# Editing a nanobody against a hemerythrin-like protein

The surface covered by this nanobody was a helical face of a hemerythrin-like metal-binding protein from Desulfuromonadales, where charged side chains lay among aromatic rings, small residues and a methionine. All structures and binding effects here were computed by a model, so experiments might show something different.

Target sequence: MSLMEWDGTYSIGIKELDDHHQHLFMLINRAFDGYNRGMGDAAVKKLLDELLEYATYHFSAEEMRMGEDAYPGIEEHYRQHKLFVNKVAELMELYKAVGSSILTSTLMFMNTWLTRHILQHDREYARYCLEQPTAPKRPTATA

Starting nanobody: DVQLVESGGGLVQPGGSLRLSCAASESIFSSNAMAWYRQGPGEQRELVAVILRGGETLYADSVKGRFTISRDNAKNMVYLLMSNLRPEDTAVYYCNRLYGDPWGQGTQVTVSS

Predicted starting complex, target first:
Amino acid sequence: MSLMEWDGTYSIGIKELDDHHQHLFMLINRAFDGYNRGMGDAAVKKLLDELLEYATYHFSAEEMRMGEDAYPGIEEHYRQHKLFVNKVAELMELYKAVGSSILTSTLMFMNTWLTRHILQHDREYARYCLEQPTAPKRPTATA
Amino acid sequence: DVQLVESGGGLVQPGGSLRLSCAASESIFSSNAMAWYRQGPGEQRELVAVILRGGETLYADSVKGRFTISRDNAKNMVYLLMSNLRPEDTAVYYCNRLYGDPWGQGTQVTVSS
């Protein structure tokens, strides 16, 4: 069961970030499938927590790359990432008061937001990378 | 919530090592990727290292191969082992969950001959 199937139209052309995006879609689909198969609210919430954790990891990798590339849109990306994280946290806190329906709402919000962010903002960053003359950026401190 | 306590900083010579520790409240720690940041004099705070609950890590290029982030999920602790320290590593070091507020007081690391 899949809420969203990955295909080439979601690729932005940066392999590390595309791999992260595919993993995010996989986590979304696992949460959706678990909900539909009646895994119970605690298990679904745990999958949503995993999804949020991975999203923040992905955002951090993006921002590190944007900083290395001197991407002028990095501050707006950070702002959007923080708003997303804060919104999901707010929705998950409502679970205590609203009950299990908030879990589905949170999943749908995350799916819609991440898909839009990838197709619009992450793609814009990837376009910037293709248009820049390349200076050496190899990490010199990696062992 | 101000339940982040960084420790382990100090004065060290270039090439030396330090191990930083961070005690975090369970509410900050238990469902989150944790990170170390640093802020040098007159600089913006920058992300240094990230660790997921499952142990996967990410490092800034400036510290790869020299710094190791780790976490102890049972104790709600995060660590940063810093080796081959350089003067440019001089900063106040902070831990937090990613995109978290508020911040702890940090721990000062000074690398000077």

Residues are numbered sequentially along each chain, not by an antibody scheme. In the starting model, the binder's CDR2 loop lay across target residues E53, Y57, S60, A61 and M64. Its CDR3 loop reached a neighboring patch that included target F59, E63, Y78 and K82. Each design below was a single edit of the running best, beginning with the starting nanobody.

## The CDR3 and CDR2 footprints

The first design changed Y to S at position 99, in CDR3, and by the model's prediction this probably impaired binding severely. Binder Y99 had rested against target T56, F59, E63, Y78, H81, K82 and V85, with a hydrogen bond to E63. With serine, the model could not place the nanobody reliably. Serine retained a hydroxyl but presumably lacked the reach and surface that the ring had supplied, and Y99 stayed.

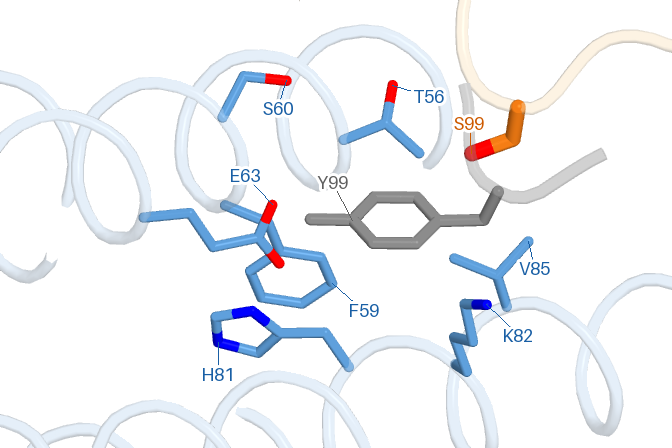
Y to S at position 99 is shown with the old side chain gray, the new one orange, and target residues including F59, E63 and H81 blue. Dashes in these pictures mark polar contacts in a single prediction; some don't hold up in repeat predictions, and the text doesn't count them.

The way I read the prediction, T to L at position 57, in CDR2, was a non-event for binding. Neither side chain touched the target consistently, which may explain why a greasier residue mattered so little. Elsewhere, binder Q44 met target E75 and binder L58 met target Y57, without evident benefit. The edit was not kept.

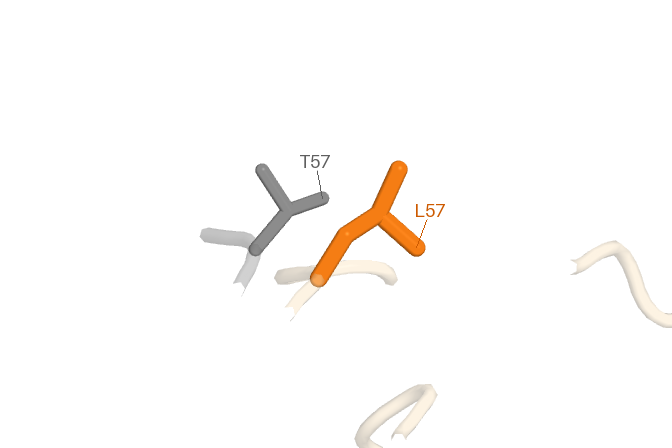
T to L at position 57 is shown with no target residue near enough to draw.

L to F at position 58, also in CDR2, was evaluated for its effect on binding, and the computed call was strongly unfavorable. Binder L58 had lain against target S60, A61 and M64, whereas the variant had no trustworthy docked arrangement. A rigid ring may have fitted poorly so near the helix, though there were no new contacts to confirm this. Leucine remained.

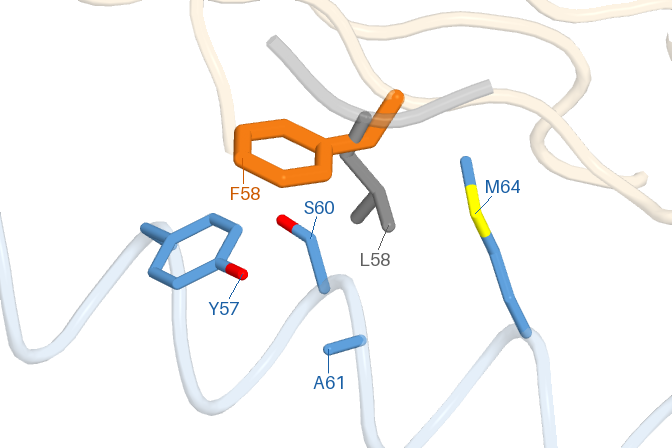
L to F at position 58 appears beside target Y57, S60, A61 and M64.

## CDR1 and the edge of the site

In the binder's CDR1, S to R at position 31 greatly strengthened predicted binding. Serine had made no lasting contact, but arginine formed a salt bridge with target D49. Its long, positively charged side chain apparently reached an acidic group that serine could not use. Binder L58 also gained contact with target Y57. This design became the running best, and R31 was carried forward.

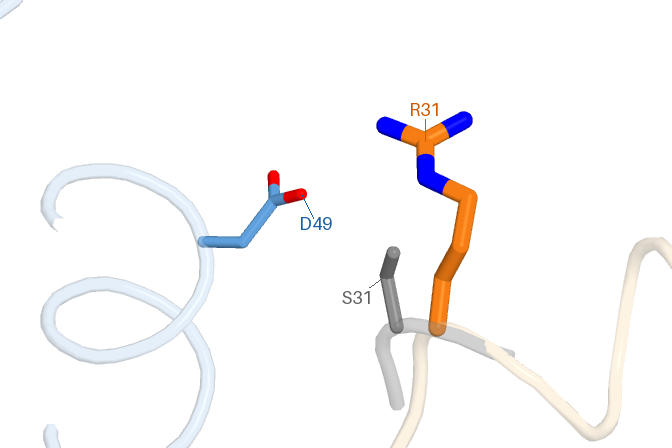
S to R at position 31 is shown with target D49.

## The target's Y57 and F59 patches

The variant with L to E at position 58 was expected to bind more weakly than the running best. Glutamate still touched target Y57, A61 and M64, but it lost S60 and brought its negative charge close to target E16. Repulsion, together with the cost of shielding a charge from water, probably outweighed a new contact between binder L98 and target S60. The edit was dropped.

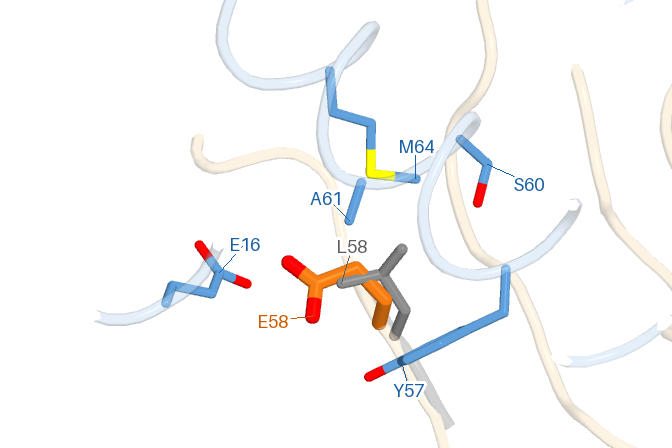
L to E at position 58 appears with target E16, Y57, S60, A61 and M64.

Our model suggested that E to V at position 56, in CDR2, badly hindered recognition of the target. Binder E56 had formed a hydrogen bond with target Y57, while valine, short and nonpolar, made no persistent contact. Binder R38 also came near the similarly charged target R138. The missing hydrogen bond seemed the most direct explanation, and E56 was retained.

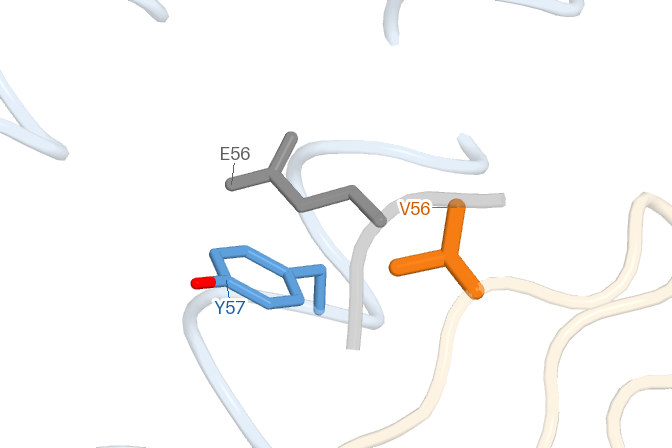
E to V at position 56 is shown next to target Y57.

Changing Y to W at position 99 probably impaired binding a great deal, according to the prediction. Tryptophan touched the same target residues as tyrosine and even kept a hydrogen bond to E63, so its own contacts did not explain the result. The losses lay elsewhere: binder R31's salt bridge to target D49, binder R53's backbone hydrogen bond to target E53, and binder L98's contact with target T56. The larger ring may have been accommodated at their expense. Tyrosine stayed.

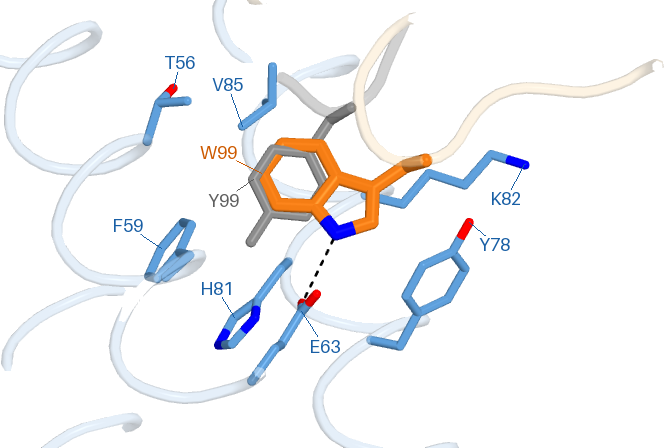
Y to W at position 99 appears among target T56, F59, E63, Y78, H81, K82 and V85.

As I saw it, L to H at position 52, in CDR2, was a loss for modelled binding. Leucine had leaned on target E53 and Y57, whereas histidine met T56 and Y57 and the nanobody shifted. Binder R31 lost its salt bridge, and binder R53 lost both its backbone hydrogen bond and its packing with target E53. The stiff, polar ring perhaps seated the loop less well, and it was not adopted.

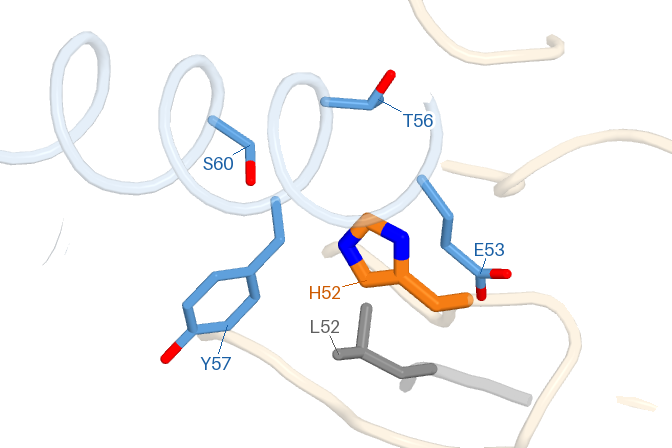
L to H at position 52 is shown with target E53, T56, Y57 and S60.

L to F at position 58 was evaluated again, now with R31 present, and the predicted effect on binding was strongly unfavorable. This time the contacts could be inspected. Phenylalanine touched only target Y57, giving up leucine's hold on S60, A61 and M64. A larger hydrophobic residue thus covered less of the helix, suggesting that shape mattered more than added bulk. The running best was unchanged.

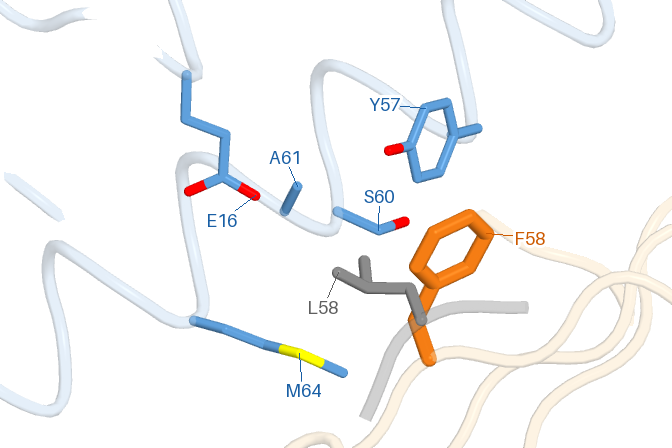
L to F at position 58 appears with target E16, Y57, S60, A61 and M64.

## Around the target's S60

In the binder's CDR3, L to R at position 98 strengthened computed binding. Leucine had touched only target T56. Arginine kept that contact and added a hydrogen bond to target S60 and a salt bridge with target E63. Its hydrocarbon stem could plausibly stand in for leucine while its charged tip engaged polar neighbors. The nanobody shifted and binder Y99 lost contact with target T56, but this design, carrying R31 and R98, became the running best.

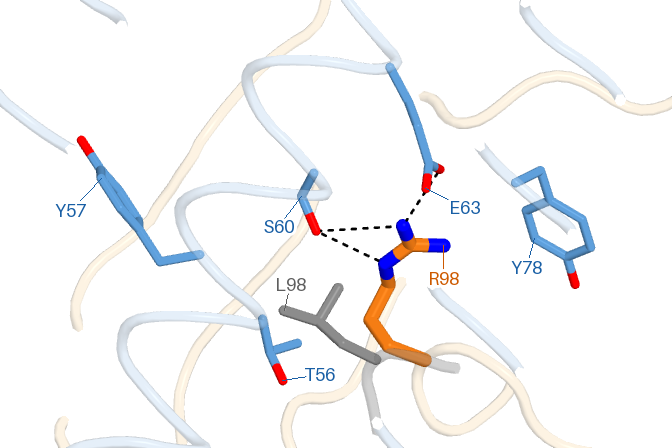
L to R at position 98 is shown with target T56, Y57, S60, E63 and Y78.

The variant with V to Y at position 50, in CDR2, was predicted to bind far more weakly than the running best. Valine had only grazed target S60 and M64. Tyrosine pressed against target T56, Y57 and S60, and binder Y99 regained target T56. These added contacts did not account for the decline, although crowding in the middle of the interface was one possibility. V50 was kept.

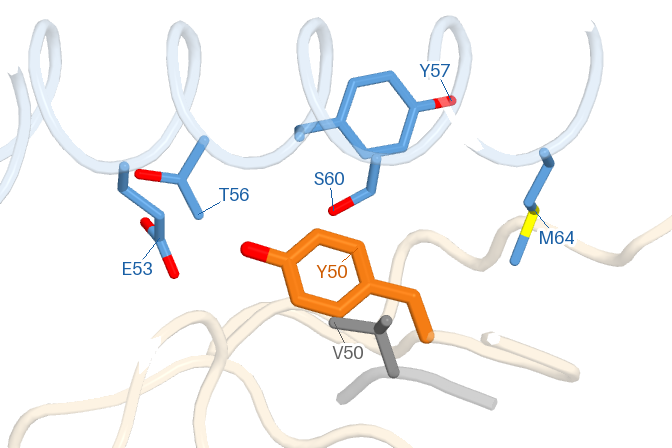
V to Y at position 50 appears beside target E53, T56, Y57, S60 and M64.

Our model suggested that L to Y at position 58 sharply hindered recognition. Like phenylalanine, tyrosine kept contact with target Y57 but lost S60, A61 and M64, and its hydroxyl found no partner on the target. The agreement between these aromatic edits implied that a flat ring could not settle where branched leucine did. L58 again stayed.

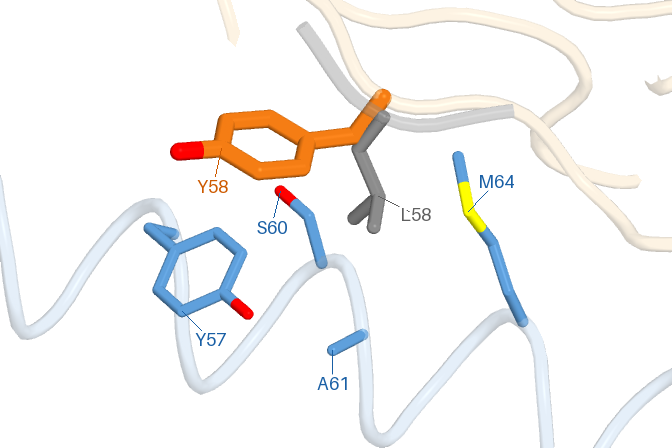
L to Y at position 58 is shown with target Y57, S60, A61 and M64.

## The target's E53 and E63 neighborhoods

Changing L to R at position 52 probably improved binding, the model indicated. Arginine preserved leucine's contacts with target E53 and Y57, reached Y54, and formed a salt bridge with E53. A flexible, positive side chain seemed well suited to this mix of acid and aromatic rings.

As the nanobody shifted, binder T57 gained a backbone hydrogen bond to target Y57, and binder Y99 recovered target T56. In exchange, binder R53 gave up its own salt bridge to E53 and binder R98 left T56, so the benefit likely reflected the whole rearrangement. R52 joined R31 and R98 in the new running best.

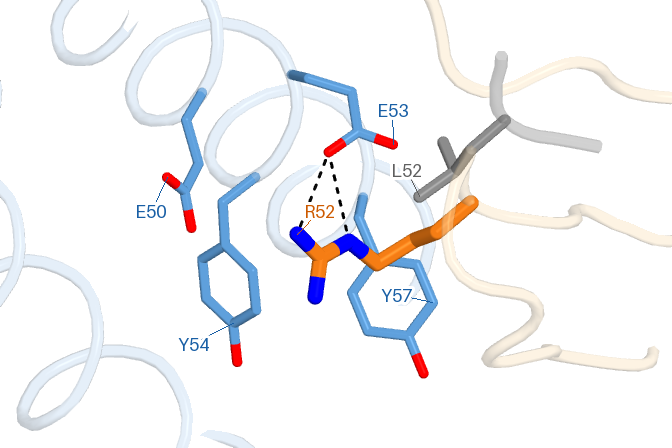
L to R at position 52 appears with target E50, E53, Y54 and Y57.

To my eye, Y to D at position 99 was a heavy loss for predicted binding. Tyrosine's broad packing and hydrogen bond gave way to a complex that the model could not settle with confidence. Aspartate removed the ring and would have put a negative charge near target E63, and either change could have contributed. The edit was discarded.

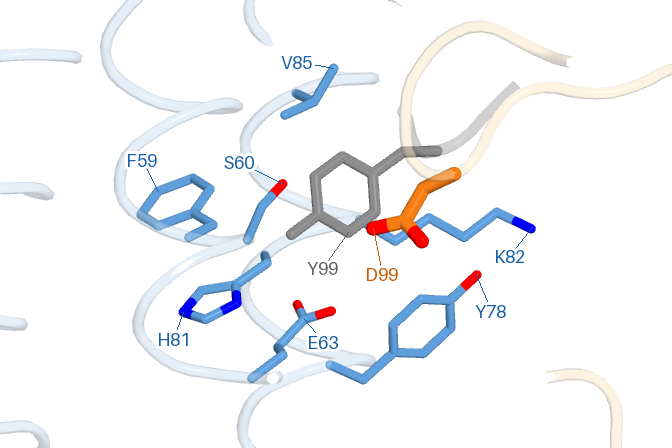
Y to D at position 99 is shown with the variant laid onto the earlier design's pose, near target F59, E63, Y78 and H81.

R to G at position 52 was evaluated next, and the computed call on binding was unfavorable. Glycine merely brushed target E53, losing arginine's salt bridge and its contacts with Y54 and Y57. Binder E56 and T57 also lost their hold on target Y57, which hinted that arginine had helped position the loop. Binder R53 regained its salt bridge and binder R98 returned to target T56, but this evidently did not compensate. R52 stayed.

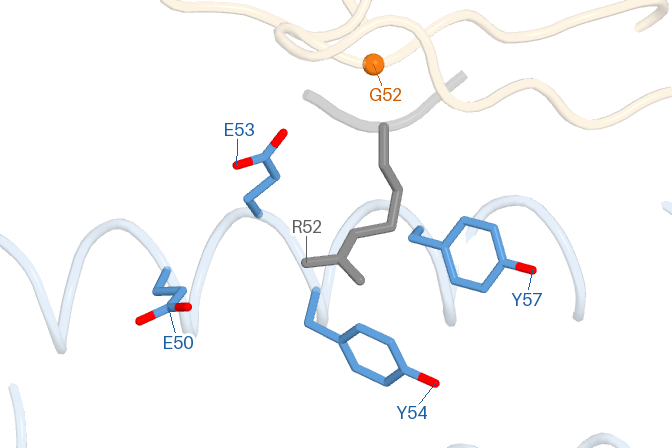
R to G at position 52 appears beside target E50, E53, Y54 and Y57.

The variant with Y to N at position 99 was expected to show much weaker binding than the running best. The nanobody adopted a different pose, in which asparagine left tyrosine's patch and formed hydrogen bonds with the backbone of target A70 and with target Y128. As with serine and aspartate, a small polar residue seemed unable to anchor CDR3 at the original site. Y99 was retained.

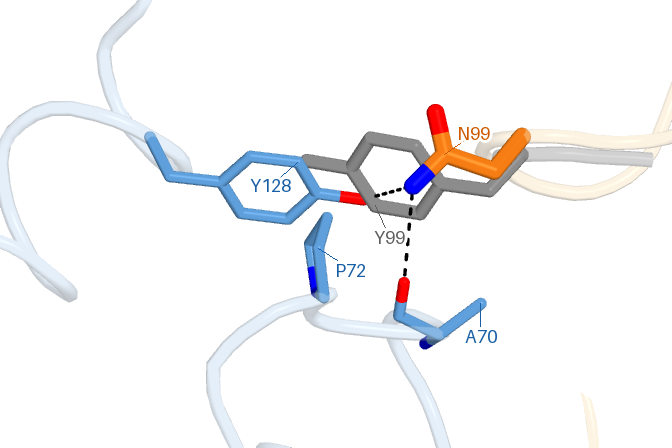
Y to N at position 99 is shown with the old binder laid onto the new pose, near target A70, P72 and Y128.

Our model suggested that R to E at position 52 hindered recognition of the target. Glutamate still touched target Y57, but it lost Y54 and faced E53 with a like charge. Binder T57 lost its backbone hydrogen bond, while binder R53 recovered its salt bridge and binder R98 its contact with target T56. Repulsion probably contributed, although the glycine result implied that losing arginine was costly in itself. The edit was not kept.

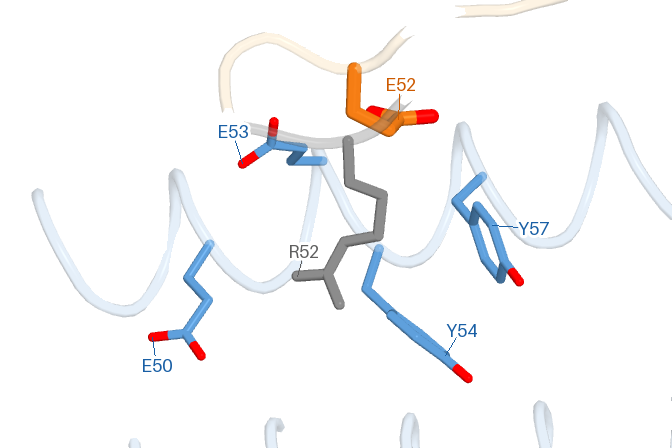
R to E at position 52 appears with target E50, E53, Y54 and Y57.

## The interface as a whole

The best design overall combined S to R at position 31, L to R at position 52 and L to R at position 98. It was predicted to bind far better than the starting nanobody, and its interface was modelled with confidence.

Final nanobody: DVQLVESGGGLVQPGGSLRLSCAASESIFSRNAMAWYRQGPGEQRELVAVIRRGGETLYADSVKGRFTISRDNAKNMVYLLMSNLRPEDTAVYYCNRRYGDPWGQGTQVTVSS

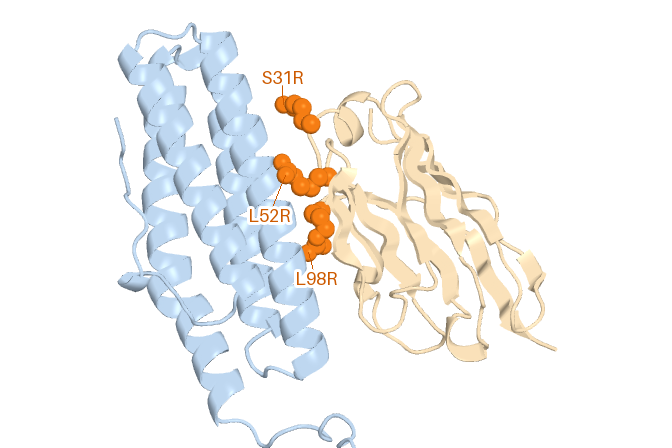
The whole final complex is shown with the target pale blue, the binder pale orange, and the side chains that differ from the start as orange spheres.

The predictions favored long, positive side chains within reach of the target's acidic residues: binder R31 at D49, R52 at E53 and R98 at E63. In the final model, R52 and R98 formed salt bridges, while R31 simply rested against D49.

They also favored preserving the original anchors. Binder position 99 called for tyrosine, with its ring in the patch around target F59 and Y78 and a hydrogen bond to E63. Position 58 suited leucine, spanning target Y57, S60, A61 and M64, and position 56 suited a glutamate able to hydrogen-bond with target Y57.

The changes to avoid in the binder, on these predictions, were small polar residues or tryptophan at 99, aromatic rings or glutamate at 58, tyrosine at 50, valine at 56, and histidine, glycine or glutamate at 52. In the model, this surface rewarded complementary charge around a well-fitted core, while every attempt to add aromatic bulk fared worse.